Student: The target is a bacterial DUF6285 domain-containing protein: MQDRPTYDELLAAVERFLDEEIVPNSEGARRFHGRVAANVIRIVRRELEREEEQLAGEWAGLDGLLGPAEQPQGRSALRDAIAARTEELCGRIRAGEADSGPFRAAVLAHLRRAVRDKLLVSNPAWLEEKTS

The starting design is a 71-residue minibinder: SEEEFSEDINPERLLKYPGYLQMFLVYYNNYLRQYPGDPEKAKEKAVEKTRELYGEEVAEVSEAFLDAREN

The two are predicted to dock like this:
């Protein structure tokens, strides 16, 4: 049974308060930081909304670069395994394996997707001219 | 499309600091609001803030990411 209000509903209330009460009634540094705070809340809400699909996509990308592996069950285990496989990838990059050739192209495509996923969470407007 | 970060950005550094890039962009967008006719000033301020909060390496990666997009 999901508790009410949900985590997203709690965050929505904080976001709305910042946007509707704090920022419009603040000036100078307080207004600036109020906007930053509201943006951080939006990032967290989008991250929670998109996390499952983005983790699955990241795992699939790592499978393509490093070879297939059994995807762990459970979100915490999946995050840990993605971190471990990402460190393996970083090791291959440090060893020069992505300096040129098809592996470099594949690594850059994976990175492009990862950056796009982060922009969808942090700054989706950045993508509007390129995707829609 | 692939030019946004492929030649100017070390892939390992982006893979290492993806969450900090998000915070850089939050500051950059807010500085754009503060300096709407001066995106170079907004970039400068966001880079400085990022360096202050997260260090030189994160600031360098963030600046390179933005420069690659704006070229």
């Amino acid at each position: 049974m999901q508790d009410r209000p949900t985590y997203d509903e709690l965050l929505a209330a904080v976001e709305r308060f910042l946007d509707e009460e704090i920022v419009p009634n603040s000036e100078g540094a307080r207004r600036f930081h109020g906007r930053v705070a509201a943006n951080v809340i939006r990032i967290v809400r989008r991250e929670l909304e998109r996390e499952e699909e983005q983790l699955a996509g990241e795992w699939a990308g790592l499978d393509g670069l490093l070879g297939p592996a059994e995807q762990p069950q459970g979100r915490s285990a999946l995050r840990d395994a993605i971190a471990a496989r990402t460190e393996e990838l970083c090791g291959r990059i440090r060893a020069g394996e992505a300096d040129s050739g098809p592996f470099r192209a594949a690594v850059l495509a994976h990175l492009r997707r990862a950056v796009r996923d982060k922009l969808l969470v942090s700054n989706p407007a950045w993508l509007e001219e390129k995707t829609s | 499309s692939e030019e946004e970060f492929s030649e100017d950005i070390n892939p390992e550094r982006l893979l290492k600091y993806p969450g900090y890039l998000q915070m850089f962009l939050v500051y950059y967008n807010n500085y754009l609001r503060q300096y709407p006719g001066d995106p170079e000033k907004a970039k400068e301020k966001a880079v400085e803030k990022t360096r202050e909060l997260y260090g030189e390496e994160v600031a360098e990666v963030s600046e390179a990411f933005l420069d690659a997009r704006e070229n």

How does it sit on the target?

Tutor: Every structure and binding effect here is computed, with nothing measured in an experiment. The binder's first helix supplies most of the interface. Its Glu12 forms a salt bridge with target Arg94, Leu14 and Leu15 meet target Leu111, and Tyr27 and Tyr31 lie against target Phe32. Binder Leu25 and Tyr28 gather around target Trp126, joined by Leu66 and Arg69 from the third helix. In the binder's opening loop, Phe5 rests on target Leu111 and Arg112.

Student: What happens with isoleucine in place of the binder's Gln22 and leucine in place of Tyr31?

Tutor: The pair is predicted to be strongly deleterious. Gln22 originally lies against target Lys118 and Ser122, and Tyr31 against target Phe32. The edits may cost a polar match and an aromatic one, but this design has no reliable placement, and their effects cannot be separated.

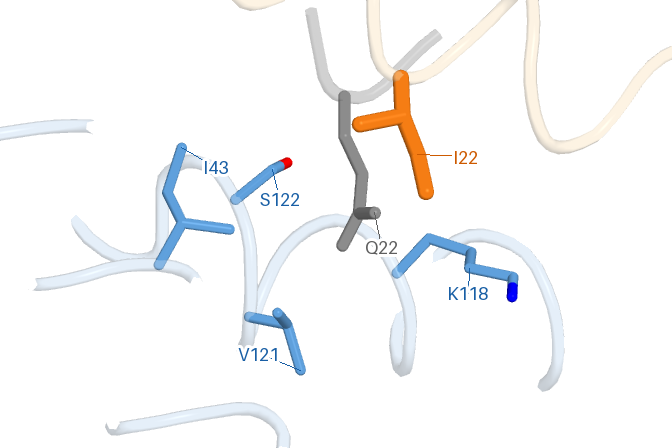
Isoleucine in place of Gln22, with the old side chain gray, the new one orange, and target Ile43, Lys118, Val121 and Ser122 blue. Here and below, any dashes link polar atoms that lie close in one sampled model; the discussion ignores those that don't recur across predictions.

Student: How about isoleucine in place of Leu25, alanine in place of Leu66 and tryptophan in place of Arg69?

Tutor: That is a poorer predicted binder than the start. The original residues all touch target Trp126, and Arg69 also hydrogen-bonds to its backbone. Reshaping them together plausibly spoils the fit around that ring, though the new arrangement is uncertain.

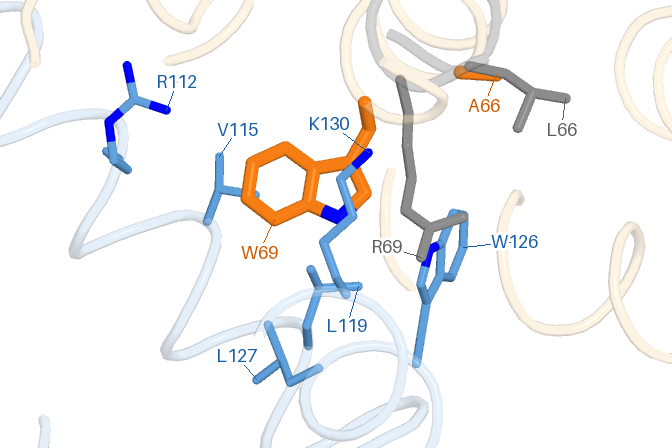
Tryptophan in place of Arg69 and alanine in place of Leu66, with target Val115, Leu119, Trp126 and Leu127.

Student: And glutamine in place of Glu12, phenylalanine in place of Leu15 and aspartate in place of Arg69?

Tutor: This design is predicted to bind more weakly than the start. Its position is too uncertain to read contacts from. Glutamine lacks the charge for the salt bridge to target Arg94, phenylalanine may crowd target Leu89, Cys90 and Leu111, and aspartate may fall short of target Trp126.

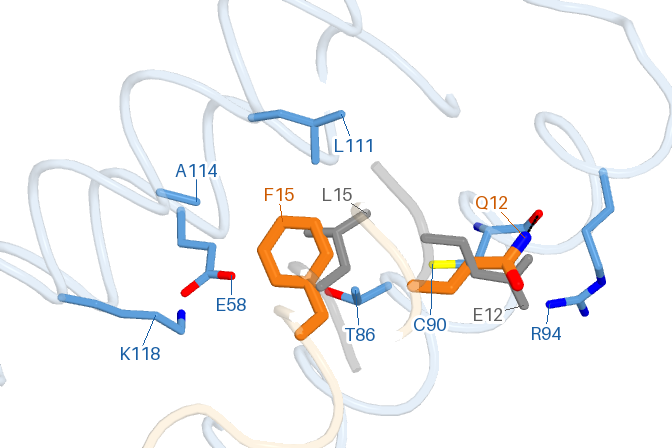
Phenylalanine in place of Leu15 and glutamine in place of Glu12, with target Thr86, Cys90, Arg94 and Leu111.

Student: What about tryptophan in place of Leu15, valine in place of Tyr27 and isoleucine in place of Gln34?

Tutor: Predicted binding is much weaker, so the start remains the current lead. No dependable pose emerges. Tryptophan may be too bulky for Leu15's site, and valine too short to cover target Phe32 and Val36 as Tyr27 does. Gln34 only grazes that same phenylalanine, so it has little contact to lose.

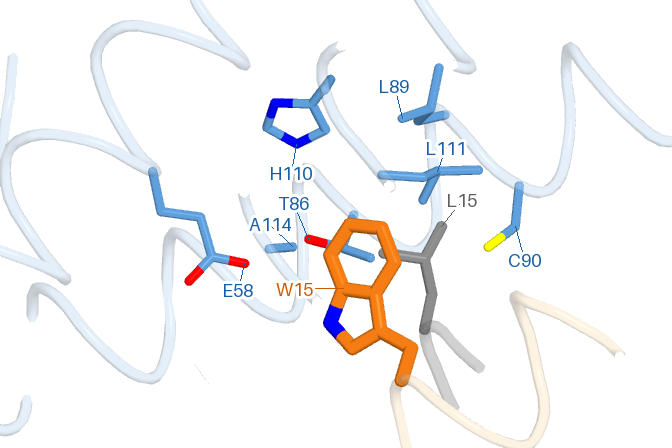
Tryptophan in place of Leu15, with target Thr86, Leu89, Cys90 and Leu111.

Student: What do phenylalanine in place of Glu4 and leucine in place of Pro11 do?

Tutor: Together they are predicted to be beneficial, and this design becomes the current lead. In the loop, Glu4 has no lasting partner, whereas Phe4 lies against target Val115, Arg116, Leu119 and Leu127. In the first helix, Leu11 settles onto target Ile93 and Leu111, which proline only brushes. Nearby, binder Glu3 gains a salt bridge to target Arg112, Phe5 reaches target Val115, and Glu7 gains a backbone hydrogen bond with target Arg104. Covering more hydrophobic surface probably helps, but neither edit can take the credit alone.

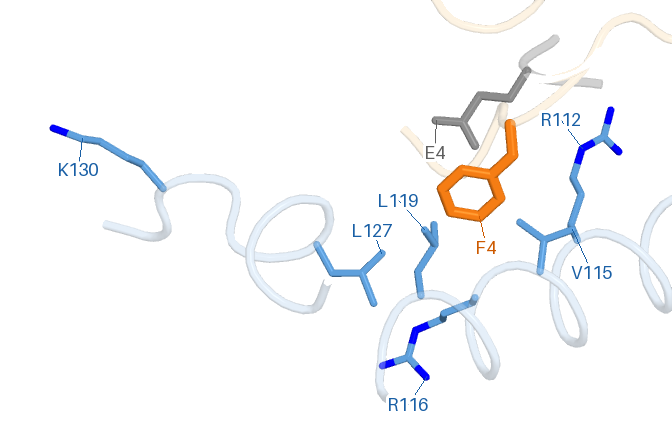
Phenylalanine in place of Glu4, with target Val115, Arg116, Leu119 and Leu127.

Student: On that design, what about glutamine in place of Phe5?

Tutor: The edit is predicted to be deleterious. Phe5 nestles among target Leu108, Leu111, Arg112 and Val115, while glutamine keeps no stable contact. Binder Glu3 also loses its salt bridge, and Phe4 leaves target Val115 and Arg116, suggesting that the Phe5 ring anchors the loop.

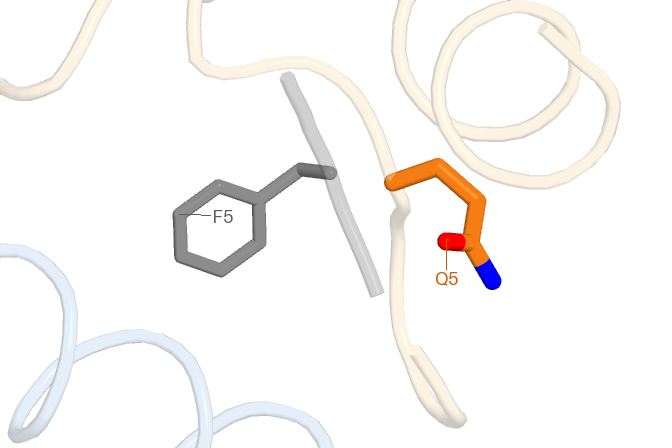
Glutamine in place of Phe5, with the old binder laid onto the new pose and no target residue near enough to draw.

Student: And phenylalanine in place of Tyr27?

Tutor: It is predicted to bind more weakly than the current lead. The ring still meets target Phe32 and Val36 without its hydroxyl, and binder Lys16 even gains a salt bridge to target Glu87. The contacts do not explain this result.

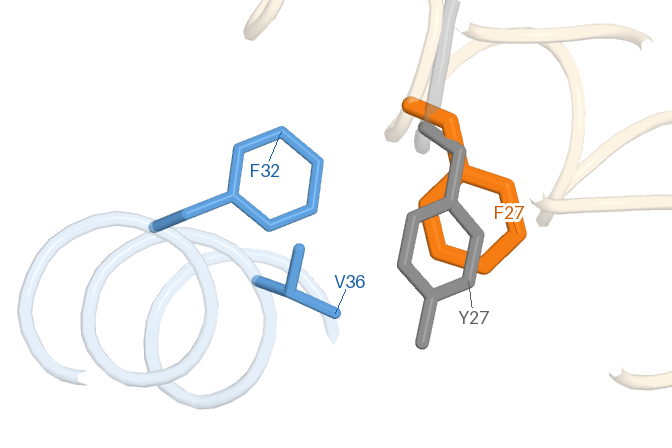
Phenylalanine in place of Tyr27, with target Phe32 and Val36.

Student: How does glutamate in place of Arg69 fare?

Tutor: It gives a far poorer predicted binder. Arginine lies against target Trp126, and glutamate loses that contact. The binder's loop suffers too, as Phe4 parts from target Arg116 and Leu127, and Phe5 from target Leu108. A long, positive side chain probably suits the electron-rich tryptophan ring much better than a carboxylate does.

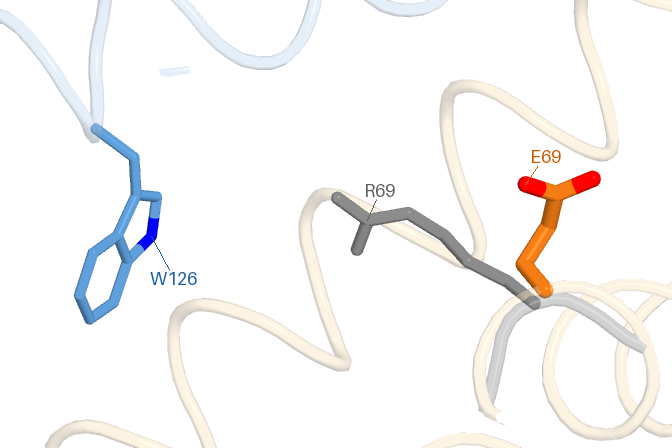
Glutamate in place of Arg69, with target Trp126.

Student: What about phenylalanine in place of Gln34?

Tutor: That is predicted to be deleterious. Glutamine only skims target Phe32, and the new ring does no more than skim target Gly28 and Phe32. It may be left largely exposed, though such faint contacts offer little explanation.

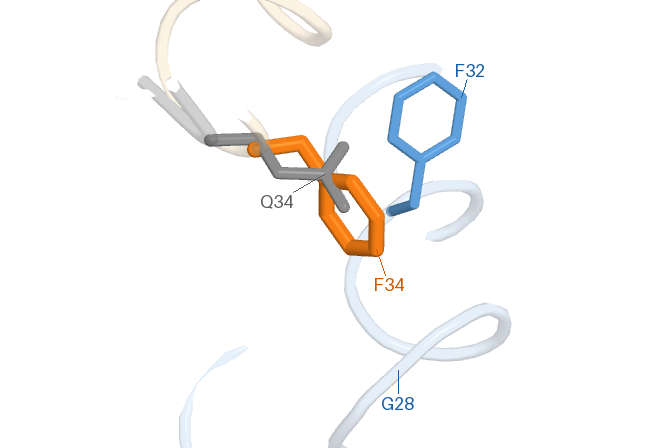
Phenylalanine in place of Gln34, with target Gly28 and Phe32.

Student: And glutamate in place of Phe5?

Tutor: Weaker binding is predicted. Like glutamine, glutamate fails to hold the patch around target Leu108 and Leu111. Binder Glu3 loses its salt bridge and Phe4 slips off target Arg116 and Leu119, although Lys16 pairs with target Glu87. Both replacements suggest that this site needs a hydrophobic side chain, even with the target's positive Arg112 beside it.

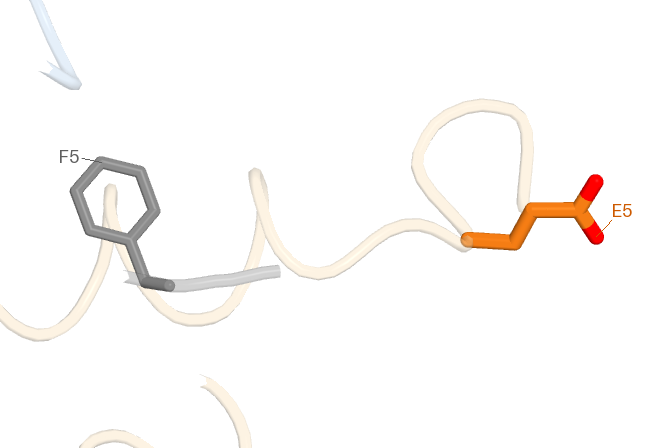
Glutamate in place of Phe5, with the old binder overlaid on the new pose and no target residue within drawing range.

Student: Suppose a design has glutamate in place of Phe4, leucine in place of Pro18 and lysine in place of Arg33?

Tutor: It is predicted to bind more tightly and becomes the current lead. Pro18 hardly reaches target Lys118, whereas leucine fits against target Ala114, Val115 and Lys118, and may also steady the first helix. The restored Glu4 touches target Val115, Leu119 and Leu127, so a ring is apparently not essential there. Lys33 stays against target Arg35. Binder Leu14 gains target Val115, while target Ile93 trades binder Leu11 for Glu12. Leu18 is an appealing explanation, but no design isolates it.

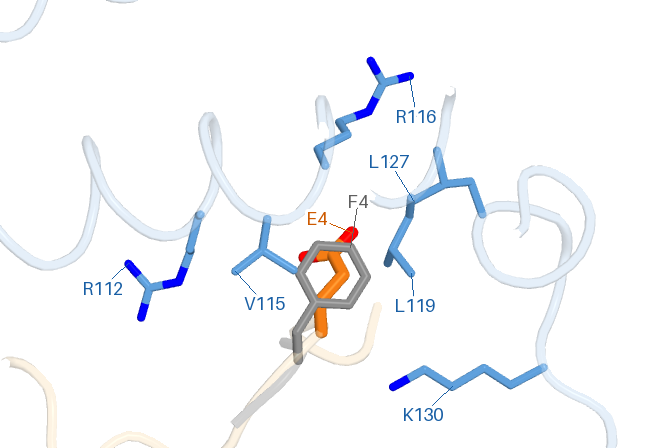
Glutamate in place of Phe4, with target Val115, Arg116, Leu119 and Leu127.

Student: What does leucine in place of Glu70 do?

Tutor: The edit is predicted to be beneficial and joins the current lead. Neither side chain makes lasting contact with the target from this spot in the third helix, so the interface gives no explanation. An effect on the binder's helix stability or overall charge is possible.

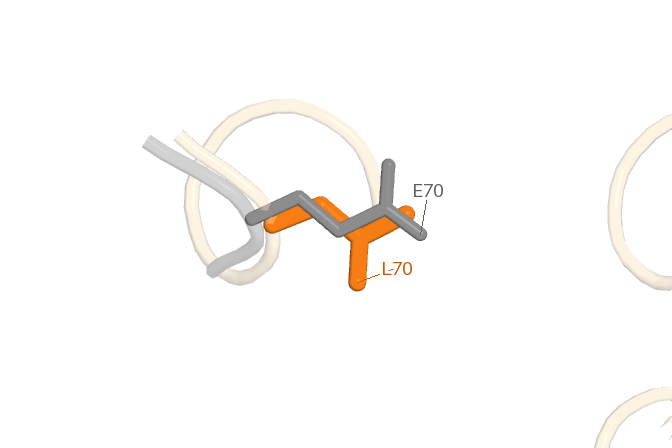
Leucine in place of Glu70, with no target residue near enough to draw.

Student: And methionine in place of Leu18, with aspartate in place of Tyr31?

Tutor: That design is predicted to bind more weakly than the current lead. Methionine still meets target Ala114, Val115 and Lys118, and aspartate still touches target Phe32. Binder Asn30 leaves target Val36, though it and Phe5 gain hydrogen bonds. A small, charged group may suit the target's phenylalanine less than a ring does, but the contacts do not settle which edit is responsible.

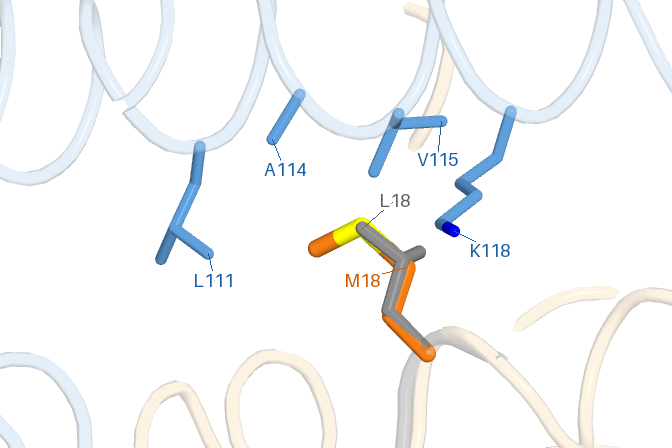
Methionine in place of Leu18, with target Leu111, Ala114, Val115 and Lys118.

Student: How about glutamine in place of Glu2, glutamine in place of Arg13 and lysine in place of Arg51?

Tutor: This is a better predicted binder, and all three edits carry forward. None of the old side chains engages the target consistently. Afterward, Gln2 in the loop just brushes target Glu129, while Gln13 and Lys51, in the first and second helices, remain unengaged. Removing a negative charge near that glutamate might help, but binder Glu4 also loses a salt bridge to target Arg116, so the cause is unclear.

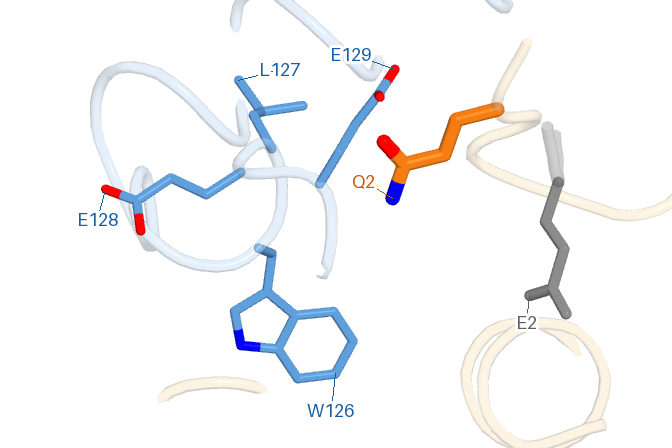
Glutamine in place of Glu2, with target Trp126, Leu127, Glu128 and Glu129.

Student: What about alanine in place of Met23 and phenylalanine in place of Tyr31?

Tutor: Much weaker binding is predicted. Alanine no longer reaches target Val40, and Phe31 loses tyrosine's hold on target Phe32. Binder Tyr27 also leaves that ring, and Val26 parts from target Val36 and Asn39. This stretch of the first helix seems to lift away, and either edit could contribute.

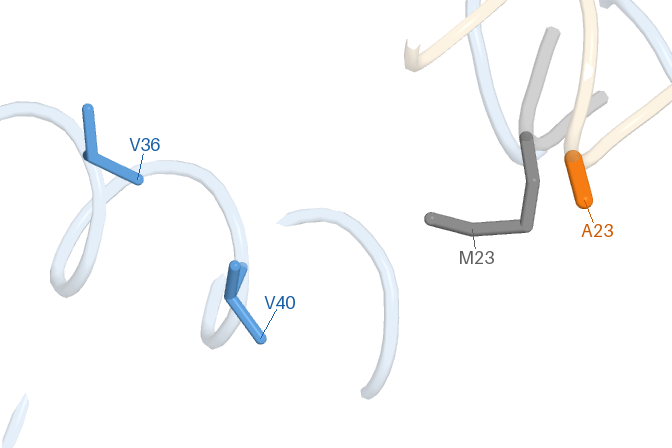
Alanine in place of Met23, with target Val36 and Val40.

Student: And valine in place of Leu11, phenylalanine in place of Leu25 and methionine in place of Asn29?

Tutor: The combination is predicted to be strongly deleterious, with no trustworthy placement. Valine may fall short of target Leu108 and Leu111, phenylalanine may crowd target Asn123 and Trp126, and methionine lacks the amide that lets Asn29 hydrogen-bond to target Asn123. Their separate effects are unknown.

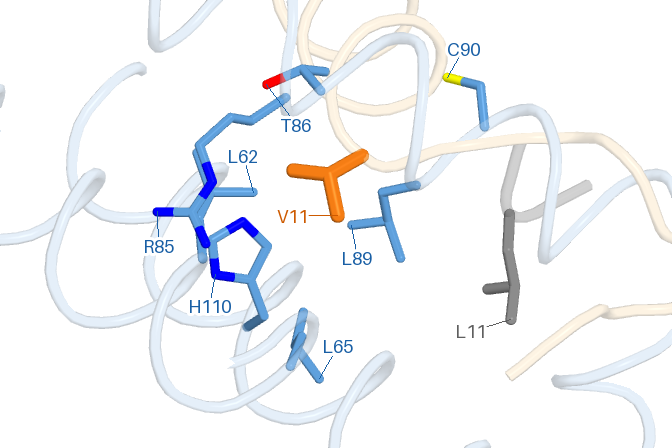
Valine in place of Leu11, overlaid on the earlier design's pose, with target Thr86, Leu89, Cys90 and His110.

Student: Which design is best overall?

Tutor: It is the current lead, carrying Gln2, Leu11, Gln13, Leu18, Lys33, Lys51 and Leu70, with position 4 back to glutamate. It is a far better predicted binder than the start, and its interface is modelled with confidence: SQEEFSEDINLEQLLKYLGYLQMFLVYYNNYLKQYPGDPEKAKEKAVEKTKELYGEEVAEVSEAFLDARLN

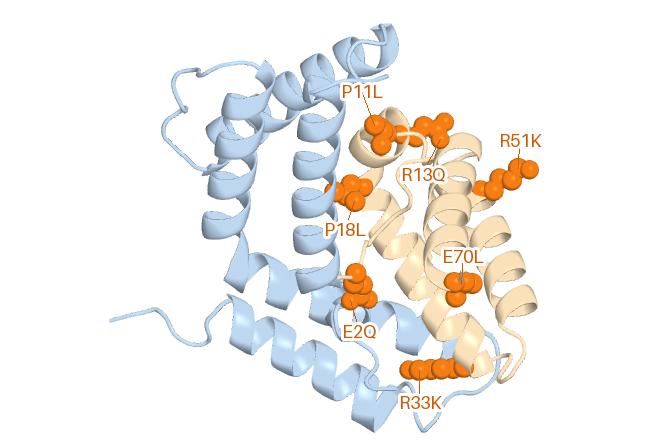
The whole final complex, with the target pale blue, the binder pale orange, and side chains that differ from the start as orange spheres.

Student: So what does this target want from a binder?

Tutor: The predictions favor hydrophobic side chains along target Leu108, Leu111 and Val115, supplied by binder Phe5 and leucines at 11, 14, 15 and 18. Around target Trp126 they favor binder Leu25, Tyr28, Phe65, Leu66 and especially the long, positive Arg69. Binder Met23, Val26 and the tyrosines at 27 and 31 cover the patch formed by target Phe32, Val36 and Val40. Polar partners complete the fit, with binder Glu12 at target Arg94, Gln22 at target Lys118 and Ser122, and Asn29 at target Asn123.

Single edits argue against a polar residue at binder position 5, an acid at 69, and phenylalanine at 27 or 34. Combined edits suggest, less firmly, avoiding bulky rings at 15 and 25 and shorter side chains at 11 and 23.